Biochemist: The target is an NADPH-dependent FMN reductase from Streptomyces: MTDLAPWLDRADAFVIVTPEYNHTFPASLKNAIDWYVDAWKAKPVAFVSYGGMAGGLRAVADMRGIFPGLHSVTVRDSVCFPNDQEHFDAEGRPADPENCATAAKTMFDQLAWWGHVLSDARARQPYPG

The starting binder is: MSSSPGVVIVVAEAVDENLDIPVIAVEEDDDEEGEEEKKLREDVVRFILEALSEWAEEQRRRR

A model of the two together, with the target as the first chain:
Amino acid sequence: MTDLAPWLDRADAFVIVTPEYNHTFPASLKNAIDWYVDAWKAKPVAFVSYGGMAGGLRAVADMRGIFPGLHSVTVRDSVCFPNDQEHFDAEGRPADPENCATAAKTMFDQLAWWGHVLSDARARQPYPG
Amino acid sequence: MSSSPGVVIVVAEAVDENLDIPVIAVEEDDDEEGEEEKKLREDVVRFILEALSEWAEEQRRRR
Repeated sequence: MTDLAPWLDRADAFVIVTPEYNHTFPASLKNAIDWYVDAWKAKPVAFVSYGGMAGGLRAVADMRGIFPGLHSVTVRDSVCFPNDQEHFDAEGRPADPENCATAAKTMFDQLAWWGHVLSDARARQPYPG
Repeated sequence: MSSSPGVVIVVAEAVDENLDIPVIAVEEDDDEEGEEEKKLREDVVRFILEALSEWAEEQRRRR
């Protein structure tokens, strides 16, 4: 396991990008989440997912059950890339750039709102938990 | 014993001078990931990092 602690501990918010394998997120991601158990506390998490007919939404749904257990909050809007279409051309450009950009902006606006609120709260008082 | 898929942080610069937002991605072992799966992962990560950078620039203009 690569040591991610410096990056995670100083973070104010997180974006997790994950595929969907066998109806959920990969075991390696769960291992990383569990290894850094305190890094998520009182910080928001947003999700980007890809793969499968549902674009990783089942993986995201499972994560929305996990992060509150680690004293984290999850951001409502997410970005997904289902396997029912080609999302990027050979040069990596989005096939539907306006739609993808709008979804990402909505997610980032929400993530930053939570990030500022919780960062301010942690600066005023340690999280009780 | 076979290797396990890895997790890597693709660190984004702070988007607001007061927020640090790392992007965390799952990175499979190259021997275990198909070329098309690898391209999709790389395209998604690139897109999100570029979108975050563009979003951050817009936030600075709104200040």

Structural biologist: All structures and binding outcomes here are computed, not measured.

Biochemist: I only have budget for mutants that improve binding. Does the binder with Leu19Val, Val26Ala and Phe47Leu qualify?

Structural biologist: It doesn't; predicted binding goes down. Val19 loses leucine's contacts with target Asp12, Ala112, Gly115 and His116. Ala26 gives up target Pro19, Pro26, Leu29 and a backbone hydrogen bond to Val17, while Leu47 no longer reaches target Phe81 or Ala104. Smaller side chains probably leave gaps, though no single substitution can be blamed.

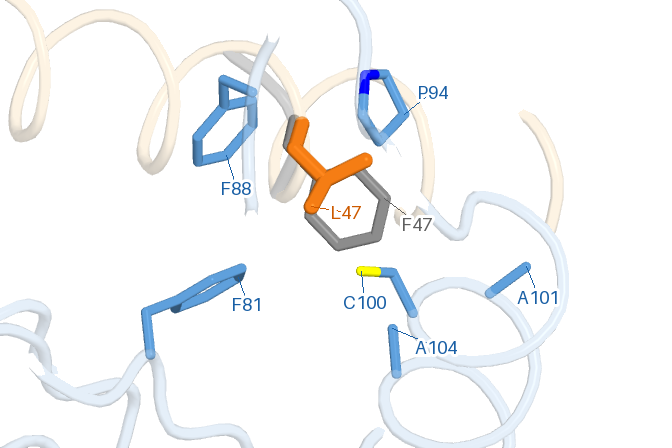
Phe47Leu near target Phe81, Phe88 and Pro94, with the old side chain gray, the new one orange and target residues blue. The close-ups each come from a single predicted structure, whose polar contacts are dashed; a bond that most other predictions lack is treated as absent in the text.

Biochemist: What does Asn18Arg do to the strength of the complex?

Structural biologist: Nothing notable, by prediction. Either residue in this binder loop only grazes target Asp12 and His116, so the added charge finds no firm partner.

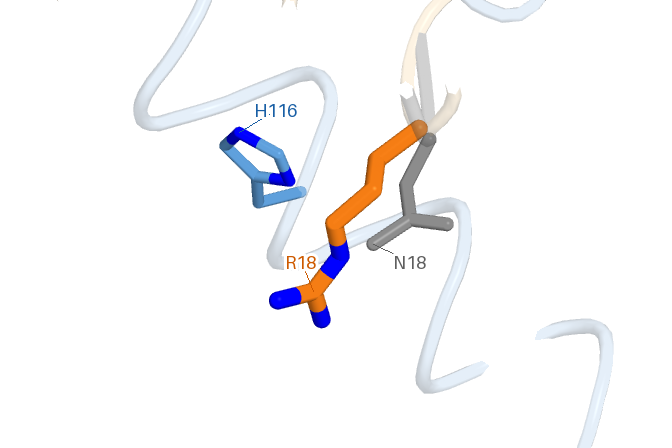
Asn18Arg beside target His116.

Biochemist: Does Glu28Val improve or worsen binding?

Structural biologist: Neither; it looks neutral in the model. Valine trades glutamate's hydrogen bond to target Tyr21 for nonpolar contact with target Pro26, while still touching the tyrosine. Those changes may cancel.

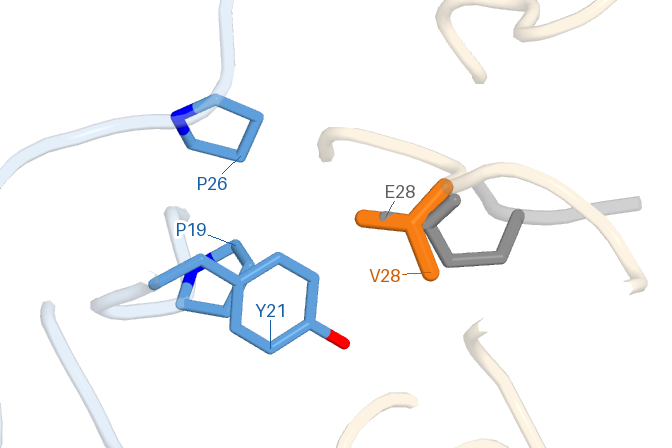
Glu28Val near target Tyr21 and Pro26.

Biochemist: What's the likely effect of Pro22Val?

Structural biologist: A predicted gain in binding. Position 22 lies in the binder's second strand, which pairs with a target strand. Valine keeps proline's contacts with target Ala11, Phe14 and Val15 and adds a backbone hydrogen bond to Ala13. Proline lacks an amide hydrogen, so valine probably completes the pairing. Nearby, the backbones of binder Asn18 and Leu19 gain hydrogen bonds to target Ser119 and Asp12, respectively. This mutant becomes the parent sequence.

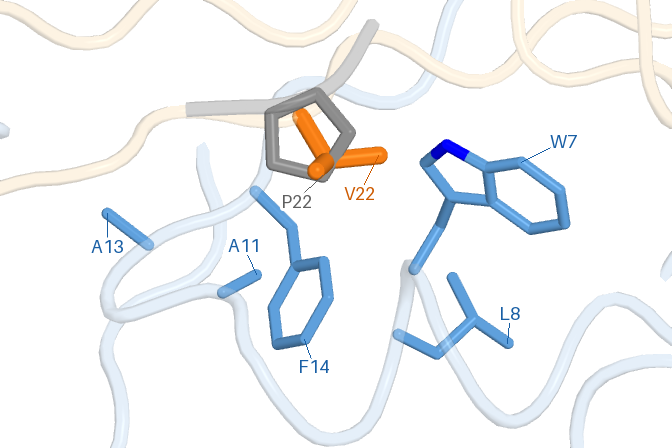
Pro22Val with target Ala11, Ala13 and Phe14.

Biochemist: Is combining Asp20Asn, Asp43Asn and Val44Leu favourable or unfavourable?

Structural biologist: Neither; the prediction is neutral. Asn20 loses a salt bridge to target Arg10 but also sheds a like-charge encounter with target Asp12. In the binder's helix, Asn43 still touches target Phe88, and Leu44 meets the same target rings as valine: Tyr50, Phe81 and Phe88.

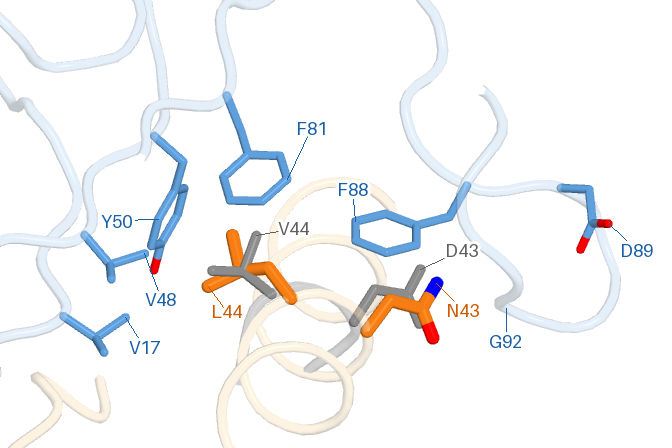
Val44Leu and Asp43Asn near target Tyr50, Phe81 and Phe88.

Biochemist: Would Leu19Phe, Leu40Tyr and Arg46Lys together qualify for my budget?

Structural biologist: No; predicted binding drops. Tyr40 adds contacts with target Phe81 and His87 and hydrogen bonds to the backbone of Phe81 and Pro82, while position 46 stays peripheral. Phe19 keeps leucine's nonpolar partners but loses its backbone hydrogen bond to target Asp12. The binder's first strand also loses target Leu4, Leu29 and Ala32. These losses may outweigh the tyrosine's gains.

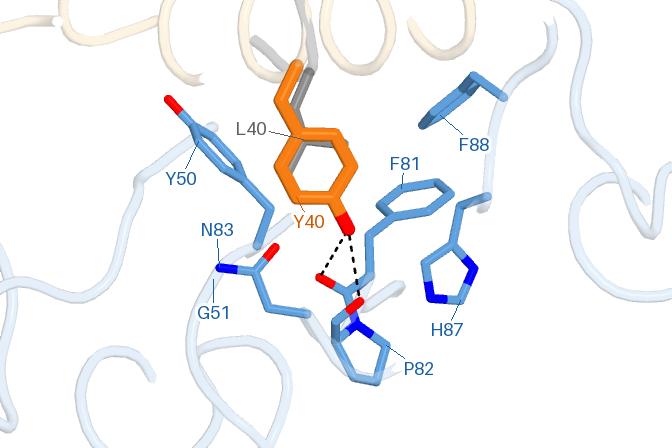
Leu40Tyr among target Tyr50, Phe81, Pro82, His87 and Phe88.

Biochemist: With Val22 in place, what does Asn18Arg do to the complex's strength?

Structural biologist: Nothing notable is predicted. Arginine retains the backbone hydrogen bond to target Ser119 and adds a salt bridge to Asp120. Surface ion pairs compete with water, which may explain the lack of benefit.

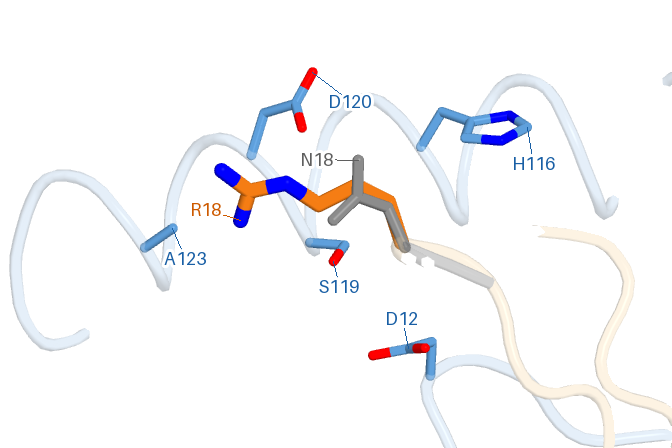
Asn18Arg near target Ser119 and Asp120.

Biochemist: Can you tell me whether Ser3Asn improves or worsens binding?

Structural biologist: Neither, in the model. Serine, near the binder's N-terminus, only brushes target Thr2 and Leu4, and asparagine makes no lasting contact, so little seems at stake.

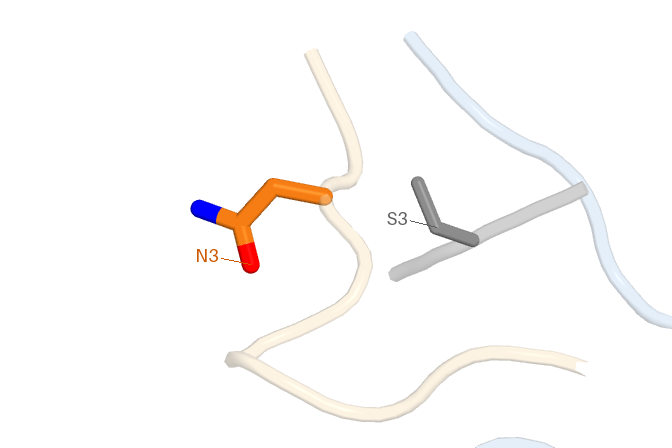
Ser3Asn, with the old binder laid onto the new pose and no target residue close enough to draw.

Biochemist: What's the likely effect of Val44Ile, Leu52Tyr and Glu58Ala?

Structural biologist: A predicted loss in binding. Ile44 keeps valine's aromatic partners, Tyr52 meets target Phe108 as leucine does, and Ala58 loses only a faint contact with target Lys105. Those contacts don't explain the drop, although hydrogen bonds from binder Asn18, Leu19 and Lys39 disappear, hinting at a shifted fit.

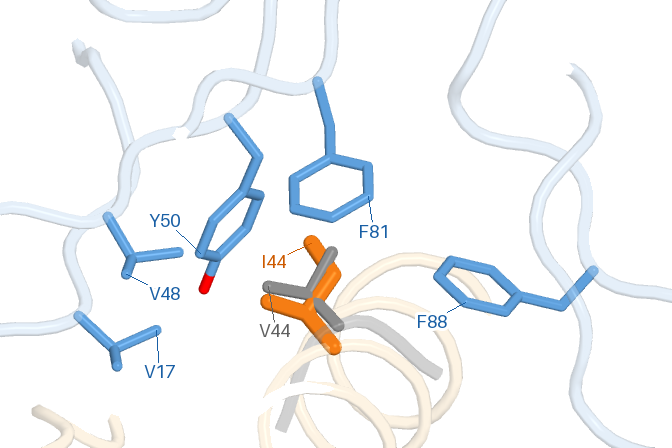
Val44Ile against target Tyr50, Phe81 and Phe88.

Biochemist: Is Val45Leu favourable or unfavourable?

Structural biologist: Neither; computed binding holds steady. The longer side chain reaches from the binder's helix to rest against target Val17, which valine scarcely meets, but that apparently adds little.

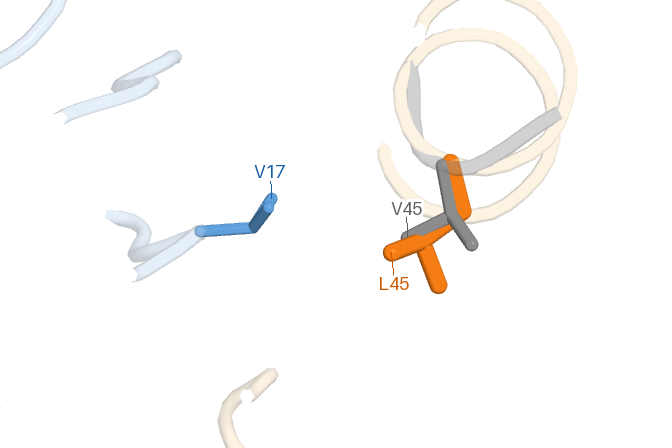
Val45Leu beside target Val17.

Biochemist: Do Asp16Gln, Asn18Glu and Arg41Trp together earn a place in the budget?

Structural biologist: They don't; predicted binding falls sharply. Gln16 loses aspartate's hydrogen bond to target His116. Glu18 loses the backbone bond to target Ser119 and brings negative charge near target Asp12. Trp41 contacts target Tyr50, as arginine does. Disruption around the binder's loop is a plausible cause, but the substitutions aren't separated.

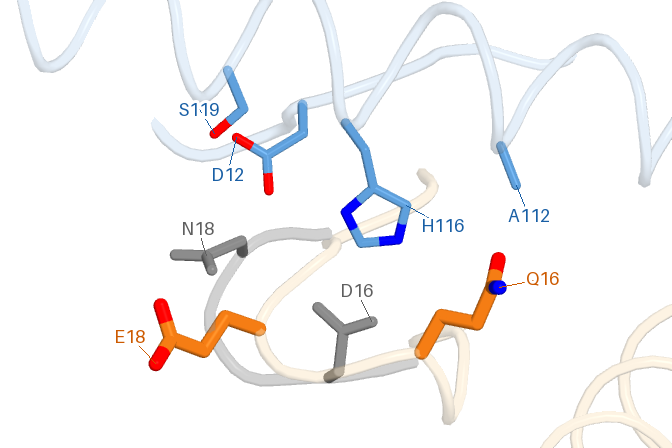
Asp16Gln and Asn18Glu near target Asp12, His116 and Ser119.

Biochemist: What does Trp55Gln do to the strength of the complex?

Structural biologist: It weakens it greatly, by prediction. Tryptophan, late in the binder's helix, lies against target Phe108 and Ala112 and hydrogen-bonds to Asp109. Glutamine keeps that bond and the Phe108 contact but loses Ala112, and the backbone bonds from binder Asn18 and Leu19 vanish too. I infer that this target helix needs the broad nonpolar ring, beyond a hydrogen-bond donor.

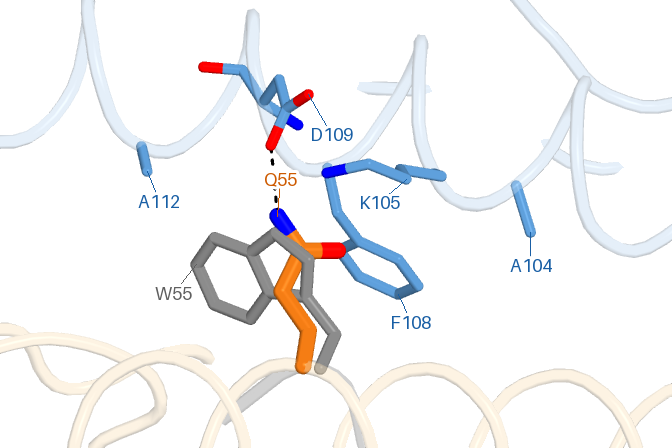
Trp55Gln facing target Phe108, Asp109 and Ala112.

Biochemist: Does Asp20Leu improve or worsen binding?

Structural biologist: Neither; the modelled effect is neutral. Leucine replaces the salt bridge to target Arg10 with nonpolar contact to Arg10 and Ala11, and removes the like charge near target Asp12. The backbone pairing survives, and probably matters more than the side chain.

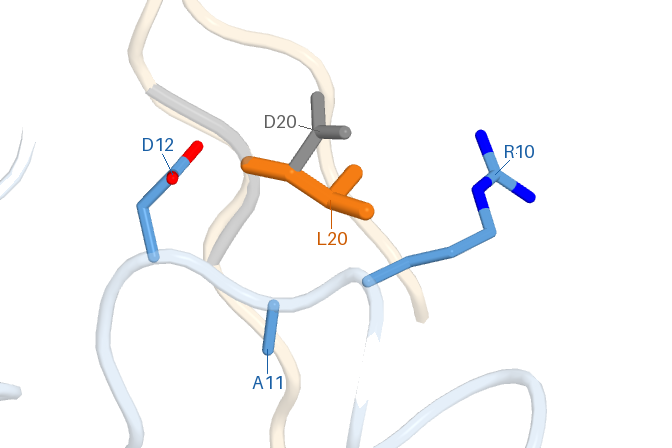
Asp20Leu near target Arg10, Ala11 and Asp12.

Biochemist: What's the likely effect of Ser4Phe, Pro5Gly and Asn18Arg?

Structural biologist: A predicted gain. Serine hardly reaches the target, whereas Phe4 nestles among target Met1, Leu4, Asn31, Ala32, Trp35 and Tyr36. Gly5, like proline, only skims target Ser28, and Arg18 pairs with target Asp120. Since Asn18Arg alone looks neutral, I suspect burial of the new ring, perhaps helped by glycine's flexibility, but neither is isolated. All three are carried into the new parent sequence.

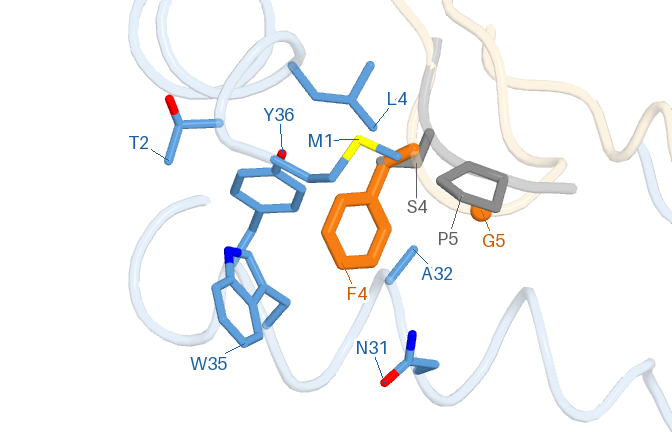
Ser4Phe and Pro5Gly near target Leu4, Ala32, Trp35 and Tyr36.

Biochemist: On this parent sequence, is Asp20Leu favourable or unfavourable?

Structural biologist: Neither, the model says. Here aspartate has no salt bridge to lose. Leucine again touches target Arg10 and Ala11 and preserves the backbone bonds, so this position seems tolerant.

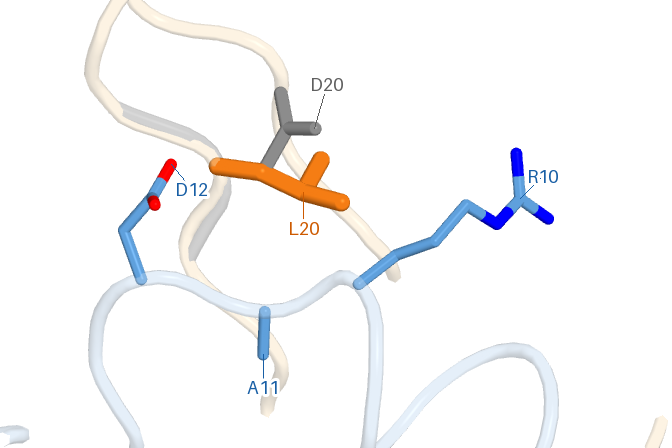
Asp20Leu beside target Arg10 and Ala11.

Biochemist: Does the mutant with Met1Leu, Ala25Val and Phe47Trp qualify for the budget?

Structural biologist: It doesn't; predicted binding is flat. Leu1 gains contact with target Trp7, and Val25 firms up contact with target Val17. Trp47 keeps phenylalanine's partners and adds target Ala101. The pocket seems to accept a larger ring, but the extra contacts bring no net benefit.

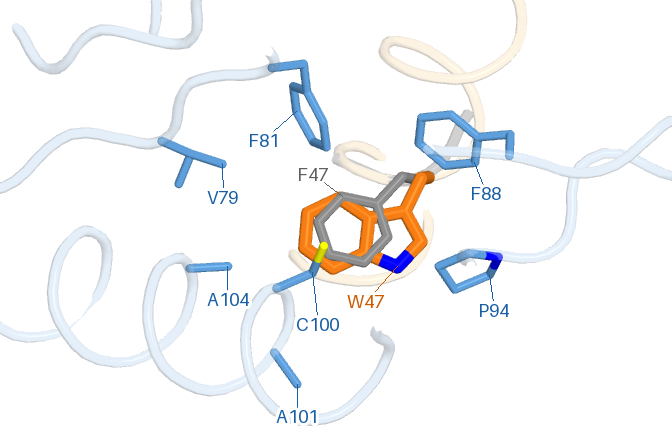
Phe47Trp among target Phe81, Phe88, Pro94, Cys100, Ala101 and Ala104.

Biochemist: What do Ile9Val, Ala25Val and Phe47Trp do to the complex's strength?

Structural biologist: Nothing notable in the prediction. Val25 and Trp47 make the same additions, while the shorter Val9, in the binder's first strand, keeps target Trp7 but loses Leu4. Small gains and losses may offset each other.

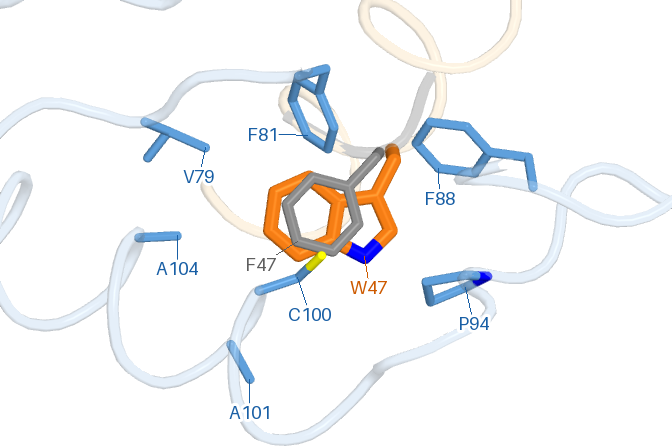
Phe47Trp near target Phe81, Phe88 and Ala101.

Biochemist: Does Leu19Ile improve or worsen binding?

Structural biologist: It worsens predicted binding. Isoleucine still touches target Asp12, Ala112, Gly115 and His116, but the backbone hydrogen bond to Asp12 goes, as does binder Arg18's to target Ser119. Leucine's particular shape may let this backbone settle, which also fits the losses in mutants carrying valine or phenylalanine here.

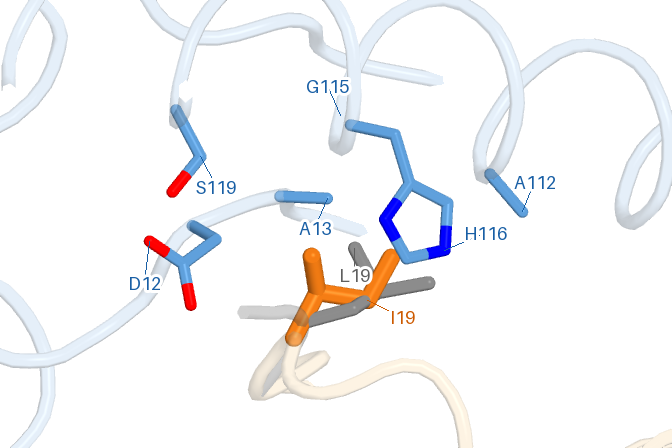
Leu19Ile near target Asp12, Ala112, Gly115 and His116.

Biochemist: Which design comes out best overall?

Structural biologist: The parent sequence carrying Ser4Phe, Pro5Gly, Asn18Arg and Pro22Val, predicted to bind far better than the start: MSSFGGVVIVVAEAVDERLDIVVIAVEEDDDEEGEEEKKLREDVVRFILEALSEWAEEQRRRR

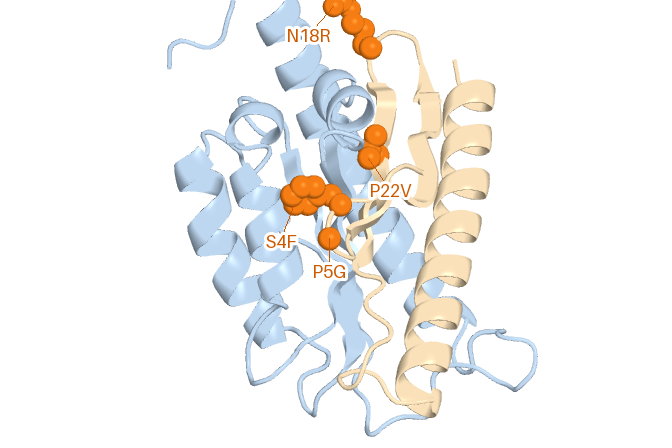
The final complex, with the target pale blue, the binder pale orange and side chains that differ from the start as orange spheres.

Biochemist: So what does this target want from a binder?

Structural biologist: The predictions favour unbroken backbone pairing between binder positions 20 to 26 and target Asp12 to Val17, with valine rather than proline at 22. They favour leucine at 19 and tryptophan at 55, both against the target helix bearing Ala112.

Evidence from combined substitutions suggests an aromatic ring at binder position 4 beside target Trp35 and Tyr36, another at 47 near target Phe81 and Phe88, valine at 26, and Asp16 hydrogen-bonded to target His116. Aliphatic side chains at binder 40 and 44 cover target Tyr50 and Phe88.

The predictions argue against reshaping Leu19, swapping Trp55 for a smaller polar residue, or trimming several nonpolar anchors at once. Binder positions 3, 20, 28 and 45 tolerate the substitutions tried, and an extra surface salt bridge or peripheral contact alone brings little predicted gain.